# Side-chain swaps in a nanobody against a Sordariales SSCRP

The target is an SSCRP protein from the fungal order Sordariales, and the sequence used here may be one domain of it.

Target sequence: MLLLPLLLLPLTFALPTEGPPARPPAQQVHLIFHAAPVQYEMTVPADGKFHATPNNGLNVNLIDAPDFNIEQCEFHTVKGSPATYVWQTTASPTVGTWRISQYAVGPPQIITGVTCKGTCLGVYSTCYENGQFLGGCCNGYCAANKCRPYTF

Starting nanobody (VHH): QVQLQESGGGLVQAGGSLRLSCAASGRTFSILRNGWFRQAPGKEREFVAAIDASGGGTNYADSVKGRFTISRDNAKNTVYLQMNSLKPEDTAVYYCAAKARIGRFRVKDYWGQGTQVTVSS

Co-folded model of the target and the binder:
Amino acid sequence: MLLLPLLLLPLTFALPTEGPPARPPAQQVHLIFHAAPVQYEMTVPADGKFHATPNNGLNVNLIDAPDFNIEQCEFHTVKGSPATYVWQTTASPTVGTWRISQYAVGPPQIITGVTCKGTCLGVYSTCYENGQFLGGCCNGYCAANKCRPYTF
Amino acid sequence: QVQLQESGGGLVQAGGSLRLSCAASGRTFSILRNGWFRQAPGKEREFVAAIDASGGGTNYADSVKGRFTISRDNAKNTVYLQMNSLKPEDTAVYYCAAKARIGRFRVKDYWGQGTQVTVSS
Repeated sequence: MLLLPLLLLPLTFALPTEGPPARPPAQQVHLIFHAAPVQYEMTVPADGKFHATPNNGLNVNLIDAPDFNIEQCEFHTVKGSPATYVWQTTASPTVGTWRISQYAVGPPQIITGVTCKGTCLGVYSTCYENGQFLGGCCNGYCAANKCRPYTF
Repeated sequence: QVQLQESGGGLVQAGGSLRLSCAASGRTFSILRNGWFRQAPGKEREFVAAIDASGGGTNYADSVKGRFTISRDNAKNTVYLQMNSLKPEDTAVYYCAAKARIGRFRVKDYWGQGTQVTVSS
């Protein structure tokens, strides 16, 4: 009799025996800290928690978040206050995209940690589908249903 | 929520000038930067100009550099695009954009509905 309980096996998917779904993993944020002539990098989750930098002996003058919206991060100093910084939009003629992912740190100073939170959609990810906006774009804008990089 | 309204579009002859305005209204959030984009028929939307909240940091697409000037009047919550030496290839729908901080870790982009600029030869 070939009535394997296949019809009974799919019922295990219909039973709500699991707890609530795990939260999606936090988006990973790649950060580059320039302390010319050297730099250091880190990757942190955008989980709203403080993450200490791997190097606290260098005076940082520029921070880059190439794959995230840097405005969704706060950078902390030795005094515990957010660093003073300005948006920097210097474009390289050879890149072909607008760089809006950087903060210039003034004065150059030690950055002790970072807190990032939220999400953004990567370049060329679908941002609009079936009449619904799906989220904001990382370092870009939504057009023709896809995230586009800024170009100069 | 922030609402953006463009004005000042129209028909102009080549070599002429036009000034676009973008008025922001609605709930007052900290505007981090403003931009102008344009879309010609059959082309992708492209970046034109941007200005940061202080008014000191500006950027321009190479195709408009030297001819277009972005500026802001914070008292009026308005951003301007002065377009000089207009060419037929500047013909497009021009969109105003703003990036606003809407929470400690939240930013949002806002777009206007667009204004038509037509440059006749």

The target's site spans strands and loops. It includes the acidic residues E71 and E74, a strand carrying W87 and T89, and the aromatic residues Y141, Y150 and F152. Numbering runs sequentially along each chain and follows no antibody scheme.

Each design is made from the best design so far and compared with it. All structures and shifts in binding are computed predictions, and none has been checked by experiment.

## CDR2 and the strand around target W87

The first design carries D52Y in CDR2, where the binder's aspartate rests against target W87. Predicted binding is about the same, and the swap is not kept. The tyrosine packs against target Q88 and hydrogen-bonds to it, while the nanobody shifts position. The new contacts may simply offset the one given up.

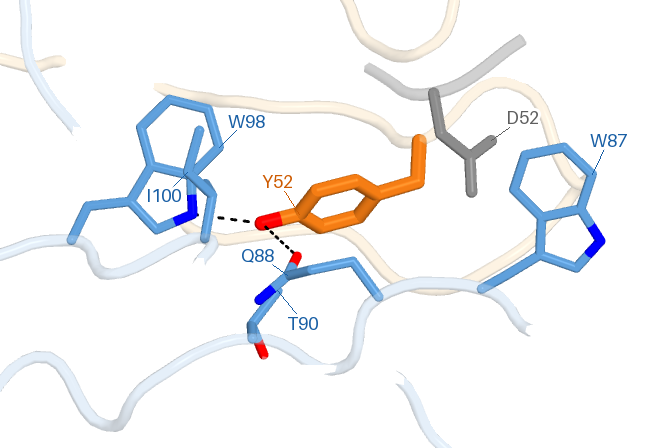
D52Y is shown with the old side chain in gray, the new one in orange, and target residues including W87 and Q88 in blue. In every panel, a dashed line is a polar contact in that particular model; the text goes by what most predictions agree on, which may be fewer bonds.

I51H/N59V changes two CDR2 residues: I51 only grazes target W87, while N59 lies against target T89 and hydrogen-bonds to it. The pair is predicted to bind better and becomes the best design so far. H51 has no lasting contact with the target, whereas V59 packs against target W87 and T89. Binder V107 also eases away from target E71. Valine plausibly suits the tryptophan ring and threonine methyl group, but this design alone cannot separate the two swaps.

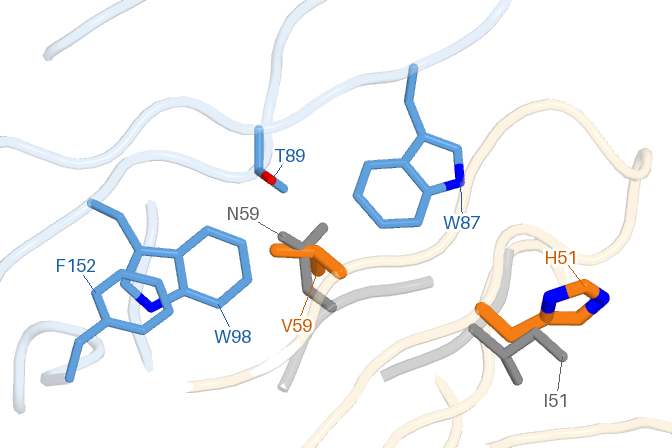
I51H/N59V is shown with target W87, T89, W98 and F152.

## The CDR loops at target E71, E74 and T89

R33Y replaces a CDR1 arginine that forms a salt bridge with target E71 and leans on target W87. The design is predicted to bind far worse, so R33 stays. The tyrosine still meets target W87 and hydrogen-bonds to target Y150, but the salt bridge is gone. The nanobody moves, gaining some CDR3 contacts while binder V59 and R45 lose packing. A neutral ring seems a poor substitute for a positive charge beside the glutamate.

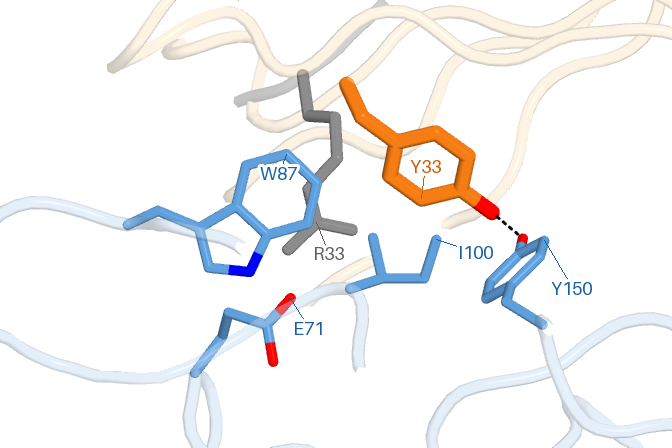
R33Y is shown with target E71, W87 and Y150.

In CDR3, F105Y adds a hydroxyl to a ring that sits against target E74, T115 and K117. Predicted binding is worse, and the swap is dropped. Y105 keeps those neighbors and adds a backbone hydrogen bond with target Q72, yet framework residues R45 and F47 lose their packing against target Y141 and F152, respectively. Accommodating the hydroxyl may disturb the fit elsewhere.

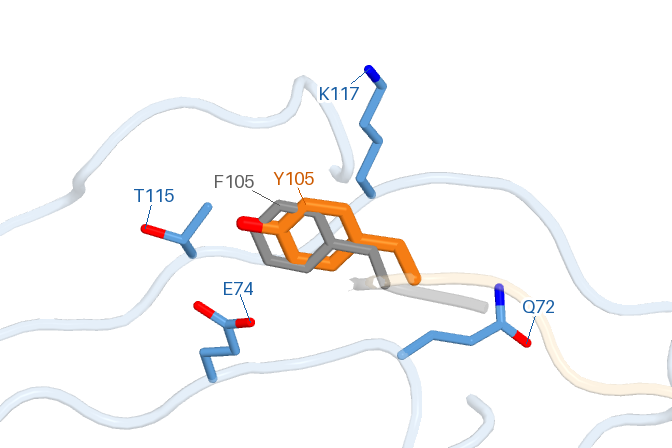
F105Y is shown with target Q72, E74, T115 and K117.

V59N restores the original asparagine in CDR2, where valine touches target W87 and T89. This design is predicted to bind worse, so valine remains. The asparagine makes only glancing contact with target T89. Because binder H51 is still present, the comparison isolates position 59 and suggests that nonpolar packing there is useful.

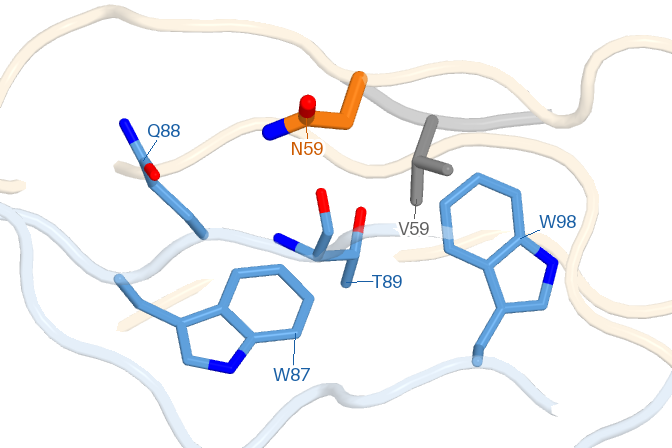
V59N is shown with target W87 and T89.

R104N shortens and neutralizes a CDR3 arginine that lies along target E74 and forms a salt bridge with it. The prediction is far worse binding, and the swap is discarded. No reliable arrangement of the complex emerges, so the new contacts are unknown. Loss of the charge pair is the likely cause.

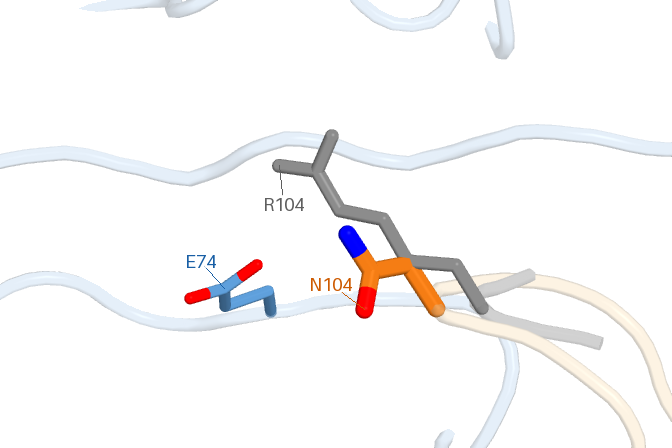
R104N is shown with target E74.

F105Q puts a flexible amide in place of the CDR3 ring that contacts target E74, T115 and K117. It is predicted to bind far worse, and F105 stays. The nanobody cannot be placed with confidence. Even charged residues such as glutamate and lysine have nonpolar stems, which a broad ring probably covers better than glutamine does.

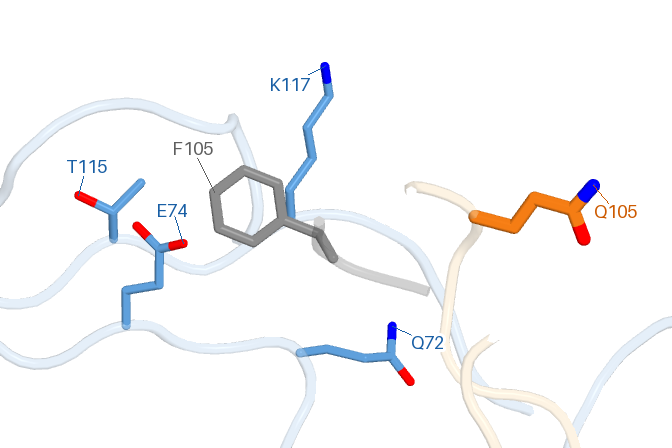
F105Q is laid onto the earlier design's pose beside target E74, T115 and K117.

V107I adds one carbon to a CDR3 valine that just brushes target N69, E71 and Q72. Better binding is predicted, and the swap is carried forward. Isoleucine now packs against these residues, probably because its extra reach closes a small gap. Elsewhere, binder D62 gains contact with target F152, and V59 loses contact with target W87.

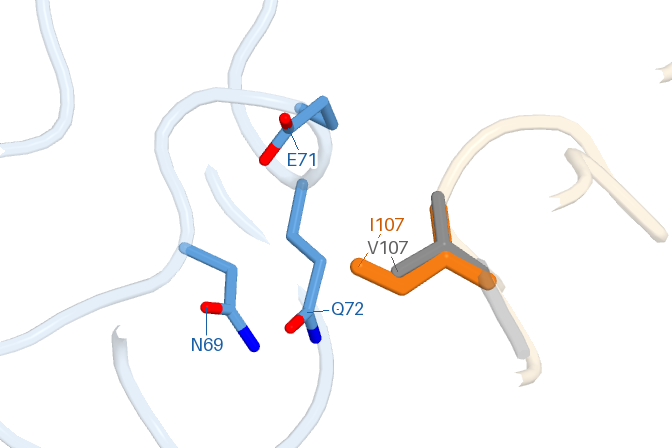
V107I is shown with target N69, E71 and Q72.

## CDR2 and the base of CDR3

V59N/K99R alters both loops. Binder V59 now rests on target T89 and F152, while K99 hardly reaches target E71, G140 and Y150. The combination is predicted to bind worse, and neither swap is kept. N59 hydrogen-bonds to target T89, and R99 forms a salt bridge with target E71. These attractive-looking contacts do not explain the result. The earlier V59N design points to loss of valine as a cause, leaving the effect of K99R itself unknown.

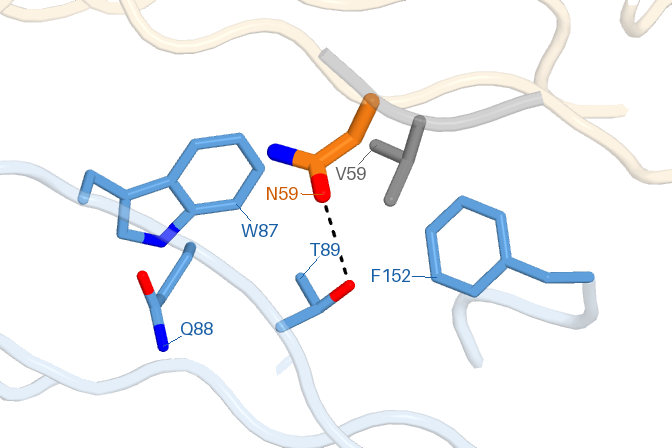
The V59N swap is shown with target W87, T89 and F152.

S54N enlarges a CDR2 serine at the fringe of the interface, in faint contact with target V86. The design is predicted to bind better and becomes the best design so far. N54 makes no consistent contact with the target, so the contacts leave this gain unexplained.

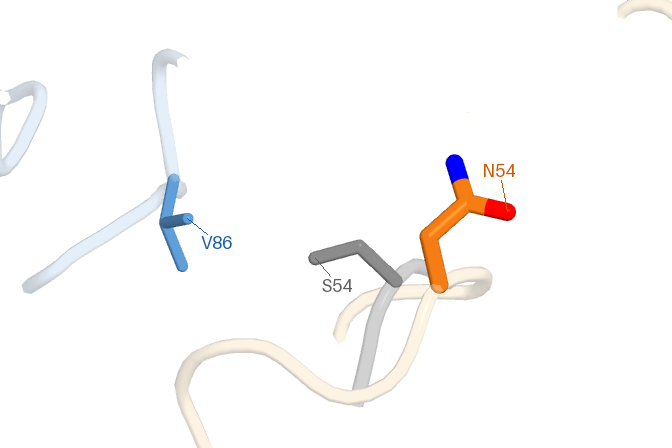
S54N is shown with target V86.

## The target's acidic patch and its surroundings

F105E places a negative charge where the CDR3 phenylalanine meets target E74, T115 and K117. Predicted binding is far worse, and the swap is rejected. There is no dependable model of the complex. Glutamate could in principle pair with target K117, but it gives up the ring and may also be repelled by target E74.

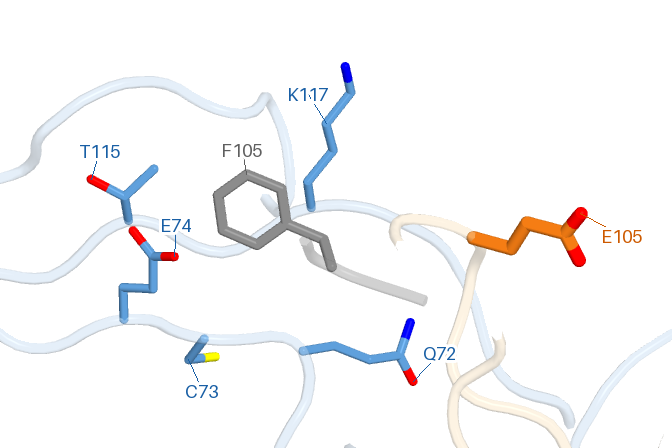
F105E is overlaid on the earlier design's pose with target E74, T115 and K117.

R101K keeps the positive charge of a CDR3 arginine that hydrogen-bonds to the backbone of target E71. The lysine version is predicted to bind far worse, so R101 is retained. K101 still makes that hydrogen bond, although binder R33 stops packing against target E71. This small change hardly accounts for so large a loss. Arginine's longer reach and flat, branched tip may help organize the area.

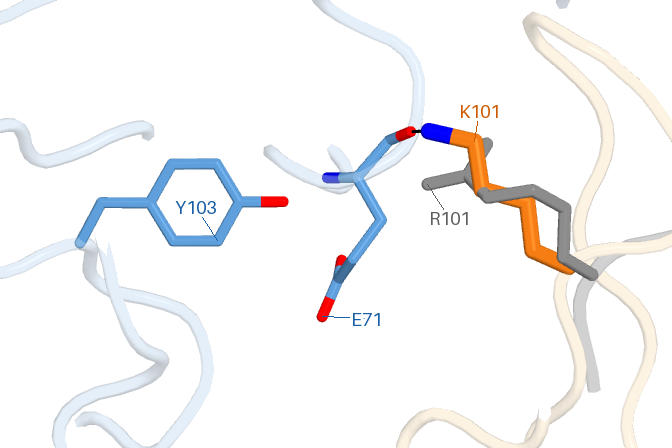
R101K is shown with target E71 and Y103.

With F105P, proline replaces the binder's aromatic contact with target E74, T115 and K117. Far worse binding is predicted, and the design is set aside. Its position on the target is uncertain. Proline offers much less packing surface and restricts the backbone, so it may also reshape CDR3.

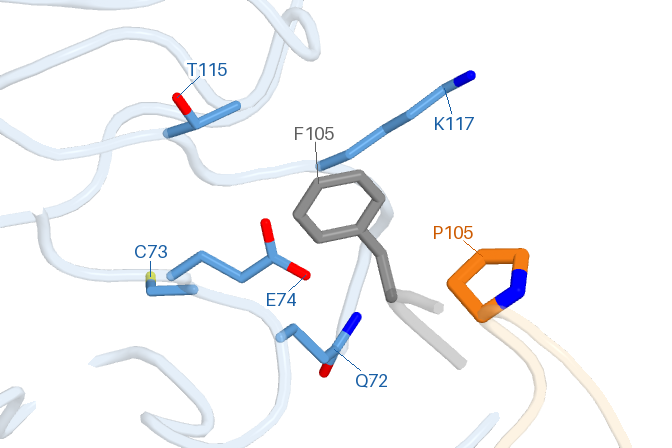
F105P is laid onto the earlier design's pose near target E74, T115 and K117.

V59I/F105A lengthens the CDR2 valine on target T89 and trims the CDR3 side chain on target E74, T115 and K117 to a methyl group. Together the swaps are predicted to bind far worse, and both are dropped. No trustworthy complex is obtained. The other results at position 105 make alanine the likelier cause, but neither swap is tested alone.

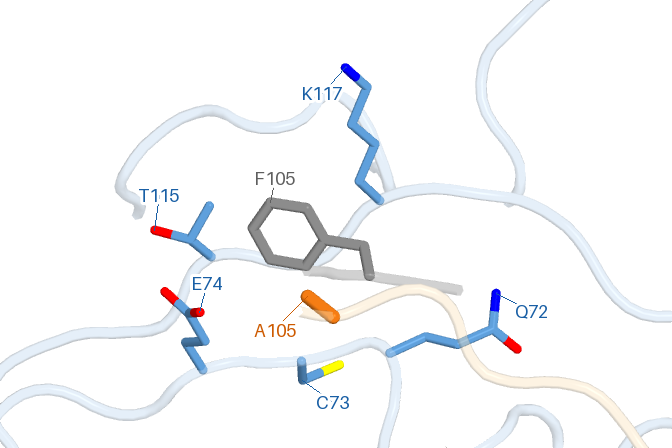
The F105A swap is overlaid on the earlier design's pose with target E74, T115 and K117.

R33F puts a nonpolar ring in CDR1, where arginine contacts target W87 and forms a salt bridge with target E71. This design is predicted to bind far worse and is not kept. Its contacts cannot be modelled reliably. Taken with R33Y, it suggests that aromatic bulk cannot make up for the lost charge pair.

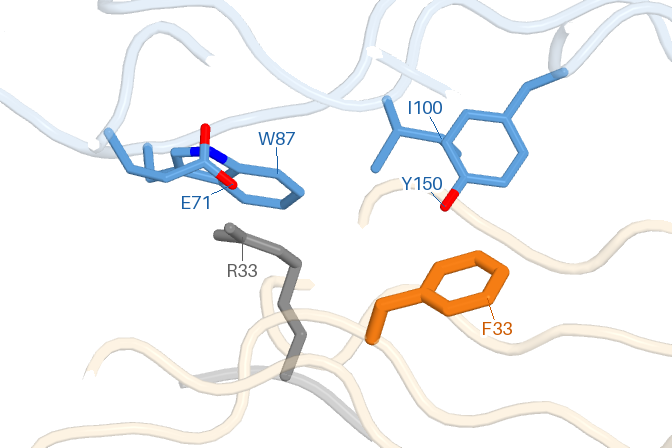
R33F is shown with target E71, W87 and Y150.

F105L keeps a hydrophobic side chain at the CDR3 position facing target E74, T115 and K117. Leucine is predicted to bind far worse, so phenylalanine stays. No convincing placement is found for this nanobody. Hydrophobicity alone appears insufficient, and the ring's size and flatness probably matter.

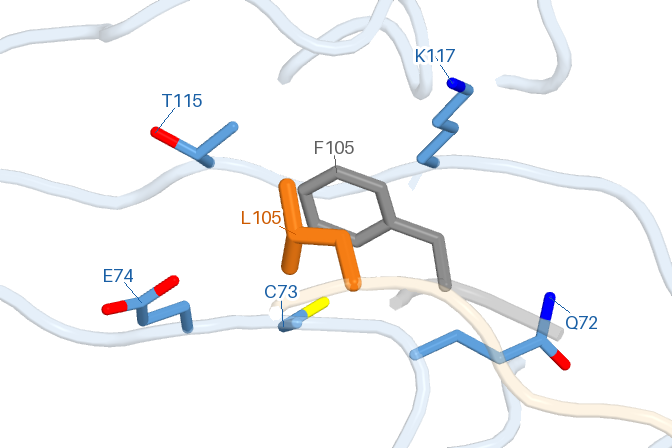
F105L is laid onto the earlier design's pose beside target E74, T115 and K117.

R104F exchanges the CDR3 arginine paired with target E74 for a large, uncharged ring. Predicted binding is far worse, and R104 remains. The bound arrangement is unresolved. Since both a small polar residue and a large nonpolar one fare badly here, the salt bridge is probably what counts.

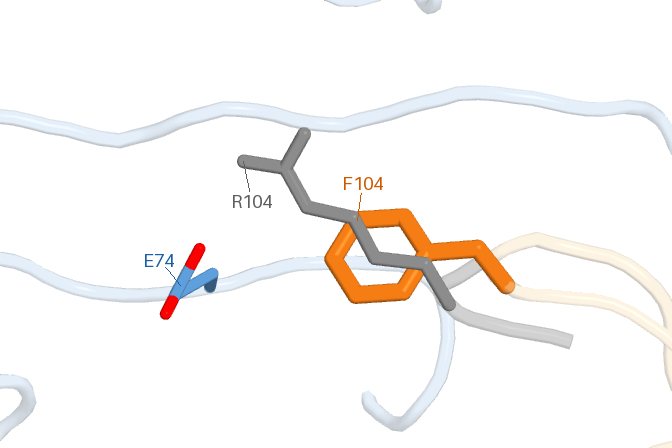
R104F is shown with target E74.

V59N/I107V returns two binder positions to their starting residues, removing the valine on target T89 and the isoleucine on target N69, E71 and Q72. The design is predicted to bind far worse and is not adopted. N59 hydrogen-bonds to target T89 and touches target F152, while V107 no longer packs against target N69. The nanobody shifts, gaining framework contacts but losing the packing of R33 on target E71 and D52 on target W87. Each position matters alone in earlier designs, so both likely contribute.

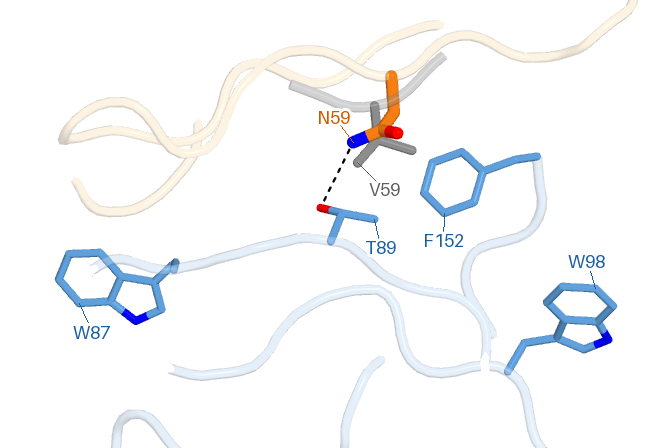
The V59N swap is shown with target W87, T89, W98 and F152.

## The whole interface

The best design overall carries I51H/S54N/N59V/V107I. It is predicted to bind far better than the starting nanobody, and its interface is modelled with confidence.

Final sequence: QVQLQESGGGLVQAGGSLRLSCAASGRTFSILRNGWFRQAPGKEREFVAAHDANGGGTVYADSVKGRFTISRDNAKNTVYLQMNSLKPEDTAVYYCAAKARIGRFRIKDYWGQGTQVTVSS

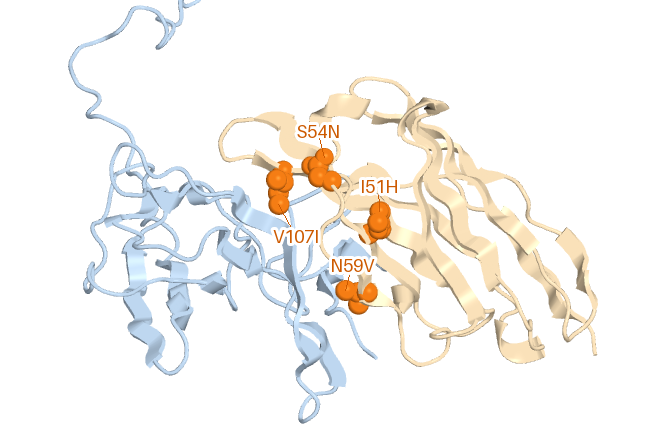
The final complex is shown with the target in pale blue, the binder in pale orange, and the side chains changed from the start as orange spheres.

The predictions favor a binder that meets this target's acidic patch with arginines: R33 paired with target E71, R104 paired with target E74, and R101 on the backbone of target E71. They also favor phenylalanine at binder position 105, against target E74, T115 and K117, over every alternative tried. Framework residues F37, R45, F47 and W111 contact the area around target Y141 and Y150, though no swap tests them.

Around these anchors, predicted binding benefits from branched nonpolar side chains, with valine preferred to asparagine at binder position 59 and isoleucine to valine at 107. Binder N54 is favored for no evident reason, and the contribution of H51 is unknown.

The predictions argue against neutralizing binder R33 or R104, using lysine at 101, or altering the ring at 105. They also caution against judging a swap by a new hydrogen bond or salt bridge, since several designs gain one and are still predicted to bind worse.